# Nanobody mutations at the surface of a Chloroflexota metallopeptidase

The target is a metallopeptidase family protein from a Chloroflexota bacterium.

Target sequence: MPLRLDRDEFEKMVSLALDELPDWVREHMNNVAVTLALWPSREQLDSVGARHRGSLLGLYEGIPLTRRGRGYYLTPPDRITLFQRPLERHAGSRSHLVELIRDTIVHEVAHHFGLSDDHLRELNR

Starting nanobody, numbered sequentially along the chain: DVQLVESGGGLVHPGGSLRLSCAASGRTFGIVSMGWFRQAPGKDREFVAAIMWLSGRTYYADSVQGRFTISRDNDKNSVYLQMNSLKPEDTAVYYCAALARLPVRGAYEVEDYWGRGTQVTVSS

This is the structural model for those sequences.
Amino acid sequence: MPLRLDRDEFEKMVSLALDELPDWVREHMNNVAVTLALWPSREQLDSVGARHRGSLLGLYEGIPLTRRGRGYYLTPPDRITLFQRPLERHAGSRSHLVELIRDTIVHEVAHHFGLSDDHLRELNR
Amino acid sequence: DVQLVESGGGLVHPGGSLRLSCAASGRTFGIVSMGWFRQAPGKDREFVAAIMWLSGRTYYADSVQGRFTISRDNDKNSVYLQMNSLKPEDTAVYYCAALARLPVRGAYEVEDYWGRGTQVTVSS
């Protein structure tokens, strides 16, 4: 029985997850925007080699270093996109969905900043 | 490749109790959560309970809140579902499930793994 939330309800779940982020994650997100999409795009799937759109829950995207030299006056924020339908597909309840969103953000941030699985276990709160 | 094996199902009277077990084997790294789903004849599979692997936080369907308890044993790679105050509407095949995170280039994919199920029948 997959969840199927309207946009407003899903945004509430995301807001709750953001309120529950560990402090170390918040510190890494000072210049990171959180955006929402129903599904990952084909370009996003291809960029990471994902097998199908239902398996990608979120994606951290930054400005490639090769483009930084031409637009160095201002650097736009990095972005974490959360994919609503994949997240709903893998959650059993609204409270479970909030935790899955939180876990997704934590892992995208950790992966981008090179934090190890052992470090995540120590910070698992 | 994760293999999940359920046990502990059976026949009980209303108000009775059962404890389901699920043992995970194979390569169990990257598990995000484990939990239980159930499917009654002619109905869709529904969520029962989940436990997050790292944090230990637990989540329950409204219909079982207060009656069922999920727990885990890290040493045995096992999860348990203690089912108390059973009702006829709890009759179903109960499936153990795991959600695992698999790294891909610069991100993670998720994948579901399922057990074969164990029958629970609550009947007077």

The structures and the effects of each mutation described here are inferred by computation, not measured.

## The CDR loops along the target's H96–H111 stretch

The first mutant is R101T, in the binder's CDR3. R101 forms a salt bridge with the target's D103, and it both hydrogen-bonds to and rests against the target's H107. The binder's predicted grip is greatly loosened, and the starting design remains the parent. No reliable bound arrangement emerges for the mutant. Threonine is short and uncharged, so it probably cannot replace arginine's long reach to this acid and histidine.

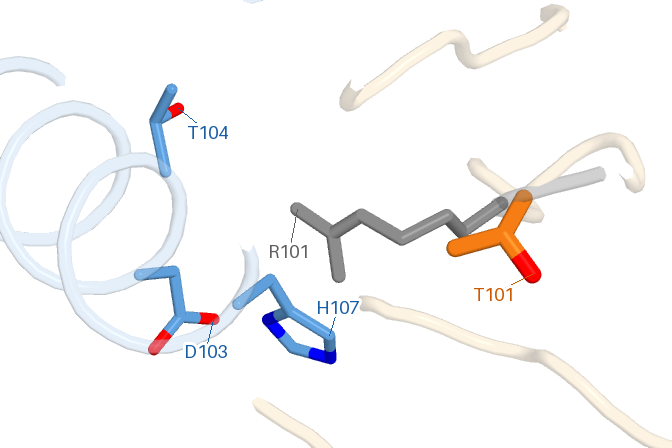
R101T beside the target's D103, T104 and H107, with the old side chain in gray, the new one in orange and target residues in blue. Throughout, dashed lines are the polar contacts of just the one model drawn; the discussion ignores those that don't recur across predictions.

S55W changes a CDR2 serine that only grazes the target's E99, N124 and R125. The change is predicted to hurt binding badly and is dropped. The mutant cannot be placed on the target with confidence. A residue with little contact can still have little room, and tryptophan's large ring system may crowd the interface or distort the loop.

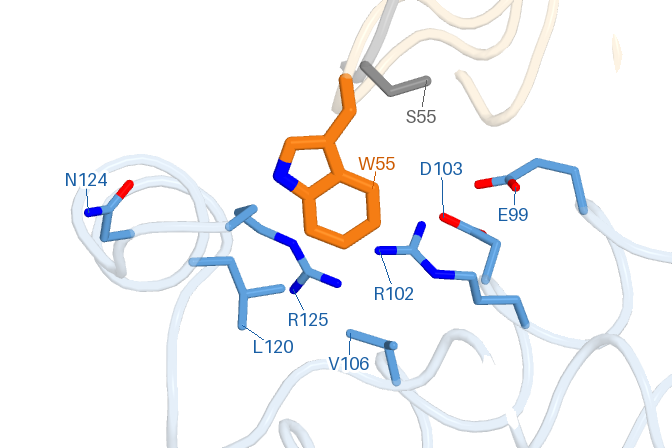
S55W among target residues that include E99, N124 and R125.

In CDR1, S33N replaces a serine that scarcely reaches the target's H96. Predicted binding improves, and this mutant becomes the parent. N33 now hydrogen-bonds to H96. Asparagine extends a little farther than serine, which likely lets its amide turn a near miss into a useful polar contact.

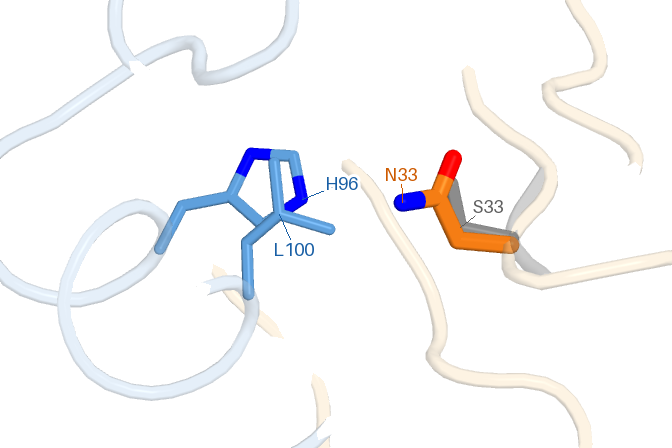
S33N near the target's H96 and L100.

Y108I alters a CDR3 tyrosine that lies against the target's H107 and H111. Engineered into the parent, the mutation loosens modelled binding and is not kept. I108 still touches both histidines, but the binder's V104 loses its contact with the target's V48. A branched, wholly nonpolar side chain may seat the loop less well in this polar neighborhood.

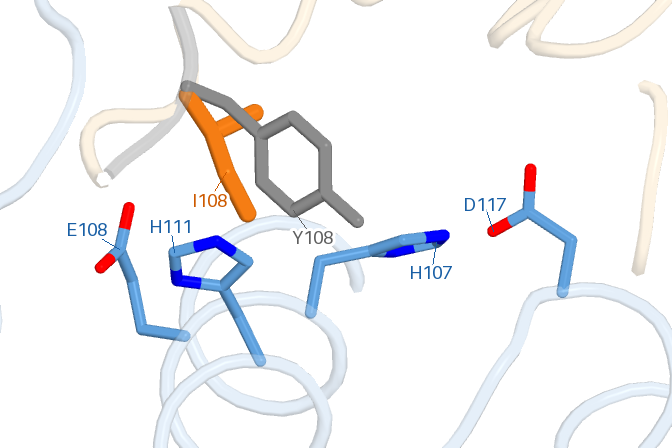
Y108I with the target's H107, E108, H111 and D117.

R57Y changes a CDR2 arginine that, in the current parent, forms salt bridges with the target's E20 and E99 while sitting close to the like charge of the target's R102. It appears strongly detrimental to predicted binding, so the parent stands. The prediction settles on no dependable complex. Tyrosine cannot form salt bridges, which suggests that pairing with the acids matters more than escaping R102.

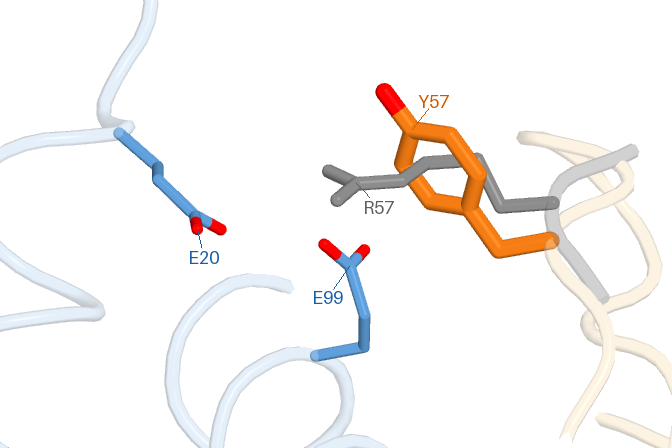
R57Y near the target's E20 and E99.

With S55G, the binder loses the side chain of the CDR2 serine that brushes the target's E99. Its predicted grip is much weakened, and the serine stays. G55 has only a faint contact with the target's N124, and far away in CDR3 the binder's D112 loses a hydrogen bond to the target's H90. Since both adding bulk and removing the side chain are costly, the serine may help shape CDR2, although the local contacts cannot establish that.

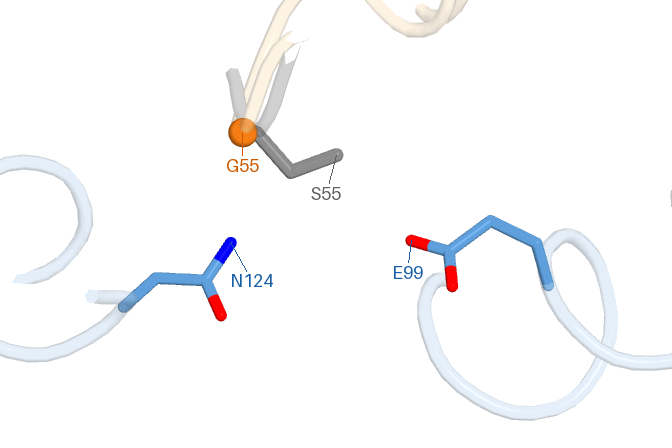
S55G with the target's E99 and N124.

## CDR3 at the target's H90 and V48

D112E lengthens the CDR3 aspartate that hydrogen-bonds to the target's H90. The change is predicted to help binding and joins S33N in the parent. E112 keeps the hydrogen bond and also nestles against H90. The extra methylene probably supplies some contact surface while preserving the carboxylate that the histidine pairs with.

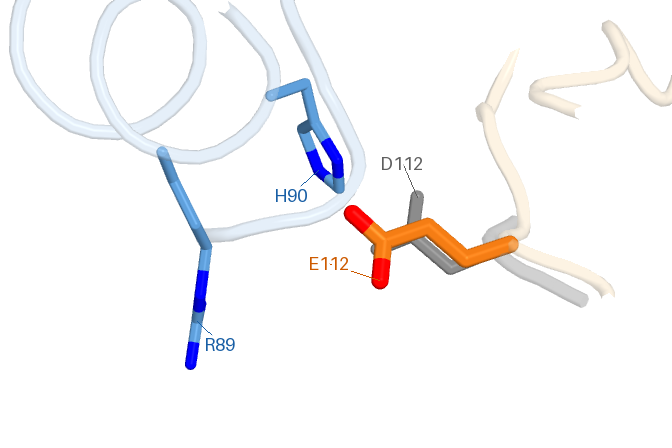
D112E beside the target's R89 and H90.

V104L enlarges the CDR3 valine that rests on the target's V48. Modelled binding worsens, and the parent is unchanged. L104 only skims the target's V48 and H111. The binder's R105 loses its backbone hydrogen bond and packing with V48, and the binder's Y108 leaves H111.

New contacts do appear, including a salt bridge from the binder's R101 to the target's D117 and backbone hydrogen bonds from the binder's G106 and A107 to the target's Y60 and E108, respectively. The longer leucine seems to shift the loop, and these gains apparently do not repay the lost fit at V48.

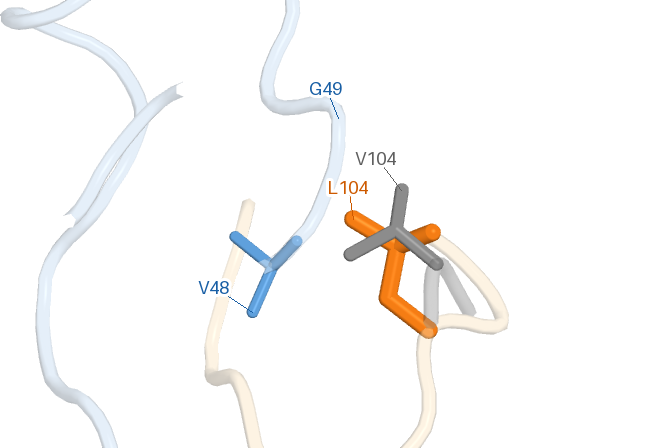
V104L near the target's V48 and G49.

## Around the target's acidic residues and H107

R57K swaps one basic residue for another in CDR2, where the arginine pairs with the target's E20 and E99 and lies along E99. Introduced into the parent, the mutation tightens predicted binding and is carried forward. K57 keeps the salt bridge to E99, lacks the one to E20 in this model, and remains near the target's R102. These contacts do not explain the gain. Together with R57Y, the result suggests that positive charge matters here and that the slimmer lysine may deliver it more comfortably.

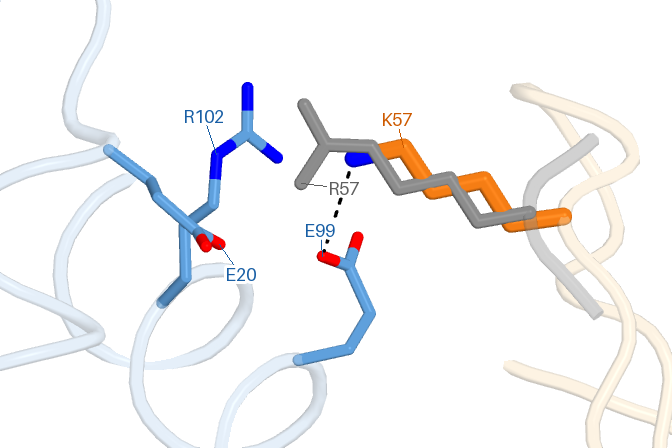
R57K among the target's E20, E99 and R102.

G30N adds a side chain to a CDR1 glycine at the fringe of the target's D117. It appears inconsequential for predicted binding and is not adopted. N30 is just as marginal a neighbor of D117, so the amide probably finds little to engage.

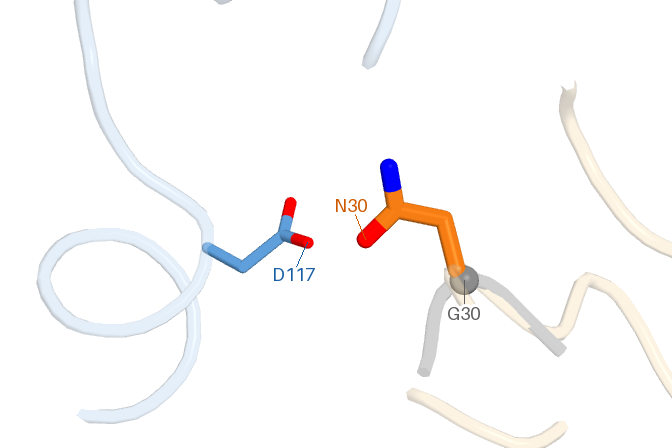
G30N near the target's D117.

Y108F removes the hydroxyl from the CDR3 tyrosine lying against the target's H107 and H111. The binder's computed grip is loosened, so the tyrosine stays. F108 contacts the target's L57, G58, T104, H107 and E108, with backbone hydrogen bonds to L57, G58 and E108, but it no longer rests on H111. More contacts need not mean a better interface. As with isoleucine, the missing polar tip may let the loop settle in a less favorable position.

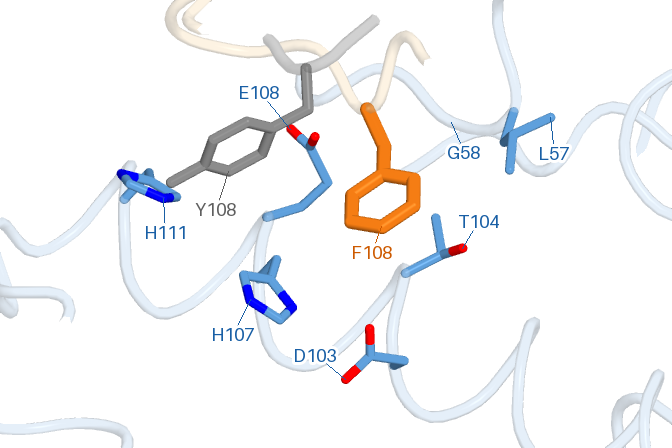
Y108F with target residues that include L57, G58, H107, E108 and H111.

Y108Q puts an amide in place of the same tyrosine ring next to the target's H107 and H111. The change is predicted to be roughly neutral for binding, and the parent is retained. Q108 hydrogen-bonds to the target's E108, while the binder's R105 loses its contacts with the target's D46 and V48. The new bond may offset those losses. Across the variants at this position, a side chain with a polar end seems to matter more than an aromatic ring.

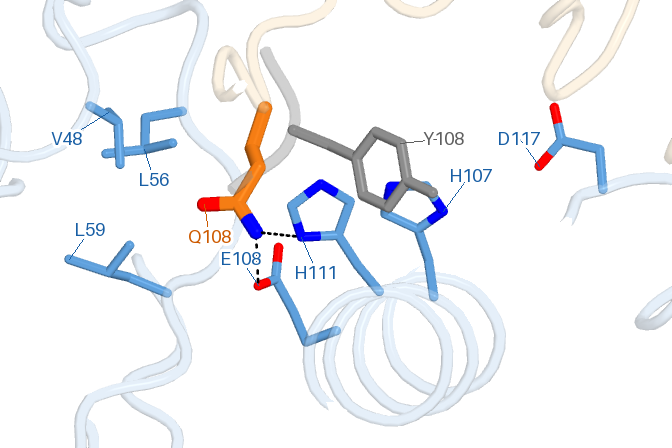
Y108Q with target residues that include H107, E108 and H111.

R101L puts a hydrophobic residue in place of the CDR3 arginine that engages the target's D103 and H107. Predicted binding worsens sharply, and the mutation is discarded. As with threonine, no trustworthy binding mode is found. Neither a small polar side chain nor a larger greasy one substitutes for arginine, which points to its charge, reach and hydrogen bonding as the likely requirements.

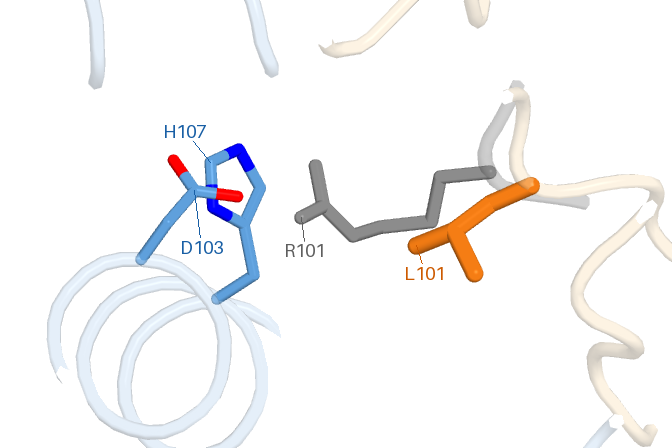
R101L laid onto the earlier design's pose, with the target's D103 and H107.

S55T adds a methyl group to the CDR2 serine at the edge of the target's E99. Built into the parent, the mutation roughly preserves modelled binding and is not carried forward. T55 makes only glancing contact with the target's E99 and R102. Threonine is tolerated where tryptophan and glycine are not, so a small hydroxyl-bearing side chain seems to suit this position, perhaps by supporting the loop's shape.

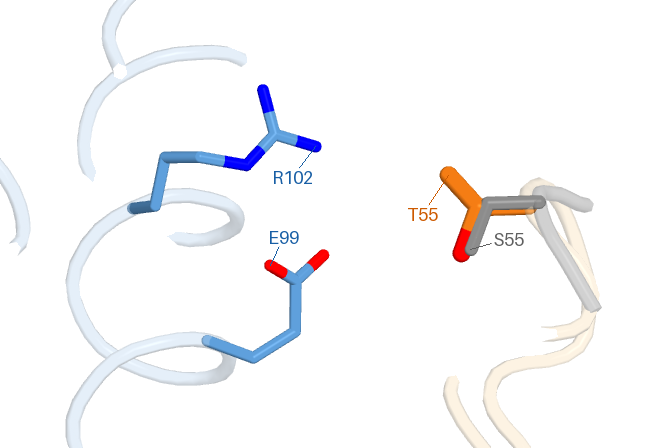
S55T near the target's E99 and R102.

G30E places an acid at the CDR1 glycine that barely reaches the target's D117. It appears to make little difference to predicted binding, and the glycine stays. E30 forms a salt bridge with the target's R121, and the binder's L54 gains contact with the target's N124. However, E30 also sits near the negative charge of D117. Attraction and repulsion may cancel, or this peripheral position may simply count for little, as G30N also suggests.

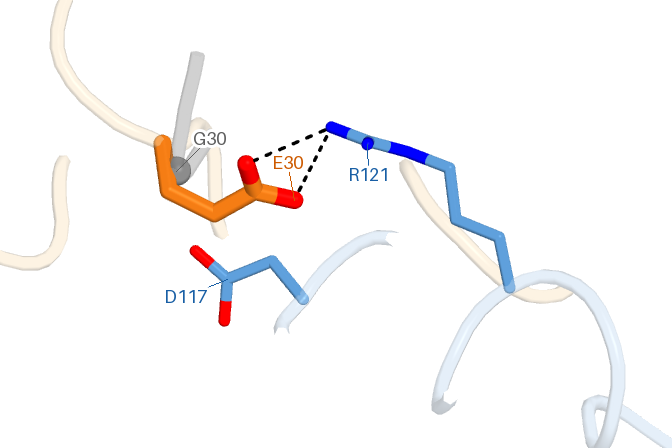
G30E with the target's D117 and R121.

## CDR2 against the target's S95 and H96

Y59T shrinks a CDR2 tyrosine that lies across the target's helical residues S95, H96 and E99. The binder's predicted grip is tightened, and this mutant becomes the parent. T59 keeps the contacts with S95 and H96 but not E99, and the binder's K57 loses its salt bridge to E99. Meanwhile, the binder's framework residue F47 gains contact with the target's S93 and H96, and the binder's A50 also meets H96. Removing the bulky ring may let this face of the nanobody settle more comfortably against the helix.

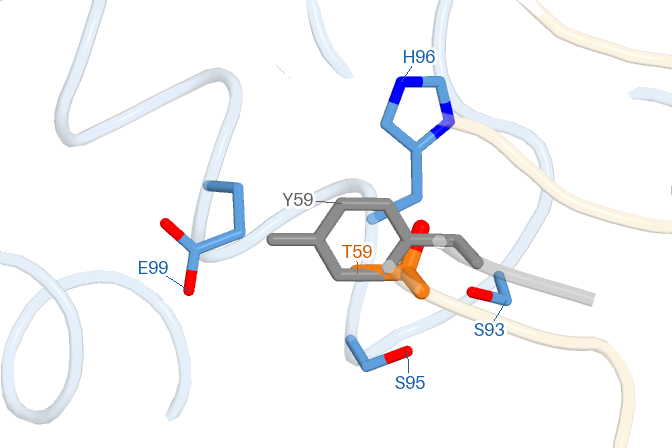
Y59T with the target's S93, S95, H96 and E99.

T59L replaces that threonine, which touches the target's S95 and H96, with leucine. The change is predicted to be about neutral for binding, so the threonine is kept. The binder's L59 reaches the target's S95, H96 and E99, and the binder's K57 regains its salt bridge to E99 and moves away from the target's R102. The binder's F47 and A50 lose their contacts with H96. The two arrangements seem to be an even trade, so being smaller than tyrosine may matter more than either set of contacts.

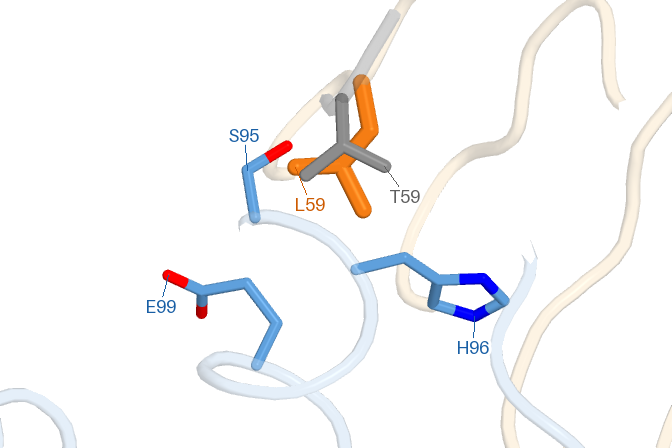
T59L with the target's S95, H96 and E99.

## The whole interface

The best design overall carries S33N+R57K+Y59T+D112E. Its interface is modelled with confidence, and its predicted binding is far better than that of the starting nanobody.

Final sequence: DVQLVESGGGLVHPGGSLRLSCAASGRTFGIVNMGWFRQAPGKDREFVAAIMWLSGKTTYADSVQGRFTISRDNDKNSVYLQMNSLKPEDTAVYYCAALARLPVRGAYEVEEYWGRGTQVTVSS

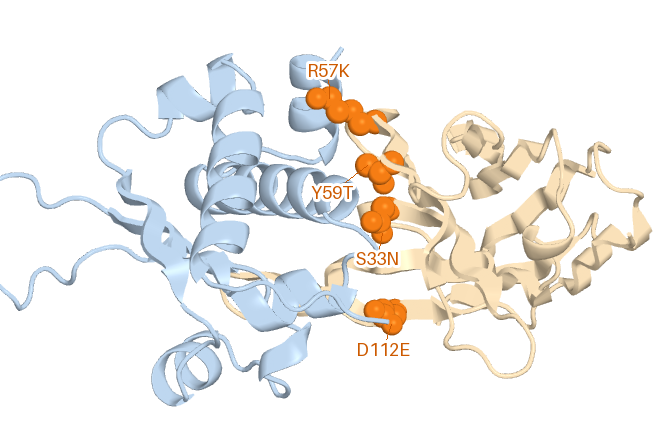
The whole final complex, with the target in pale blue, the binder in pale orange and the side chains that differ from the start as orange spheres.

The predictions favor a binder that brings positive charge to the target's acids. Arginine at binder position 101 serves the target's D103 and H107. Lysine is preferred at binder position 57, where in the final model it pairs with the target's E20 and lies against E99. Every uncharged replacement tried at either position carries a large predicted cost.

At the target's histidines, the predictions favor polar partners with enough reach: the binder's N33 for H96 and its E112 for H90. Binder position 108, near the target's H107 and H111, does best with the polar end of tyrosine or glutamine, and less well with isoleucine or phenylalanine.

Elsewhere, the models favor modest size. Valine at binder position 104 suits the target's V48 better than leucine, and threonine or leucine at binder position 59 looks preferable to tyrosine against the target's S95 and H96. Binder position 55 wants serine or threonine, with glycine and tryptophan to be avoided despite how little the serine touches. Binder position 30 tolerates both changes tried but offers no predicted gain, even with a new salt bridge.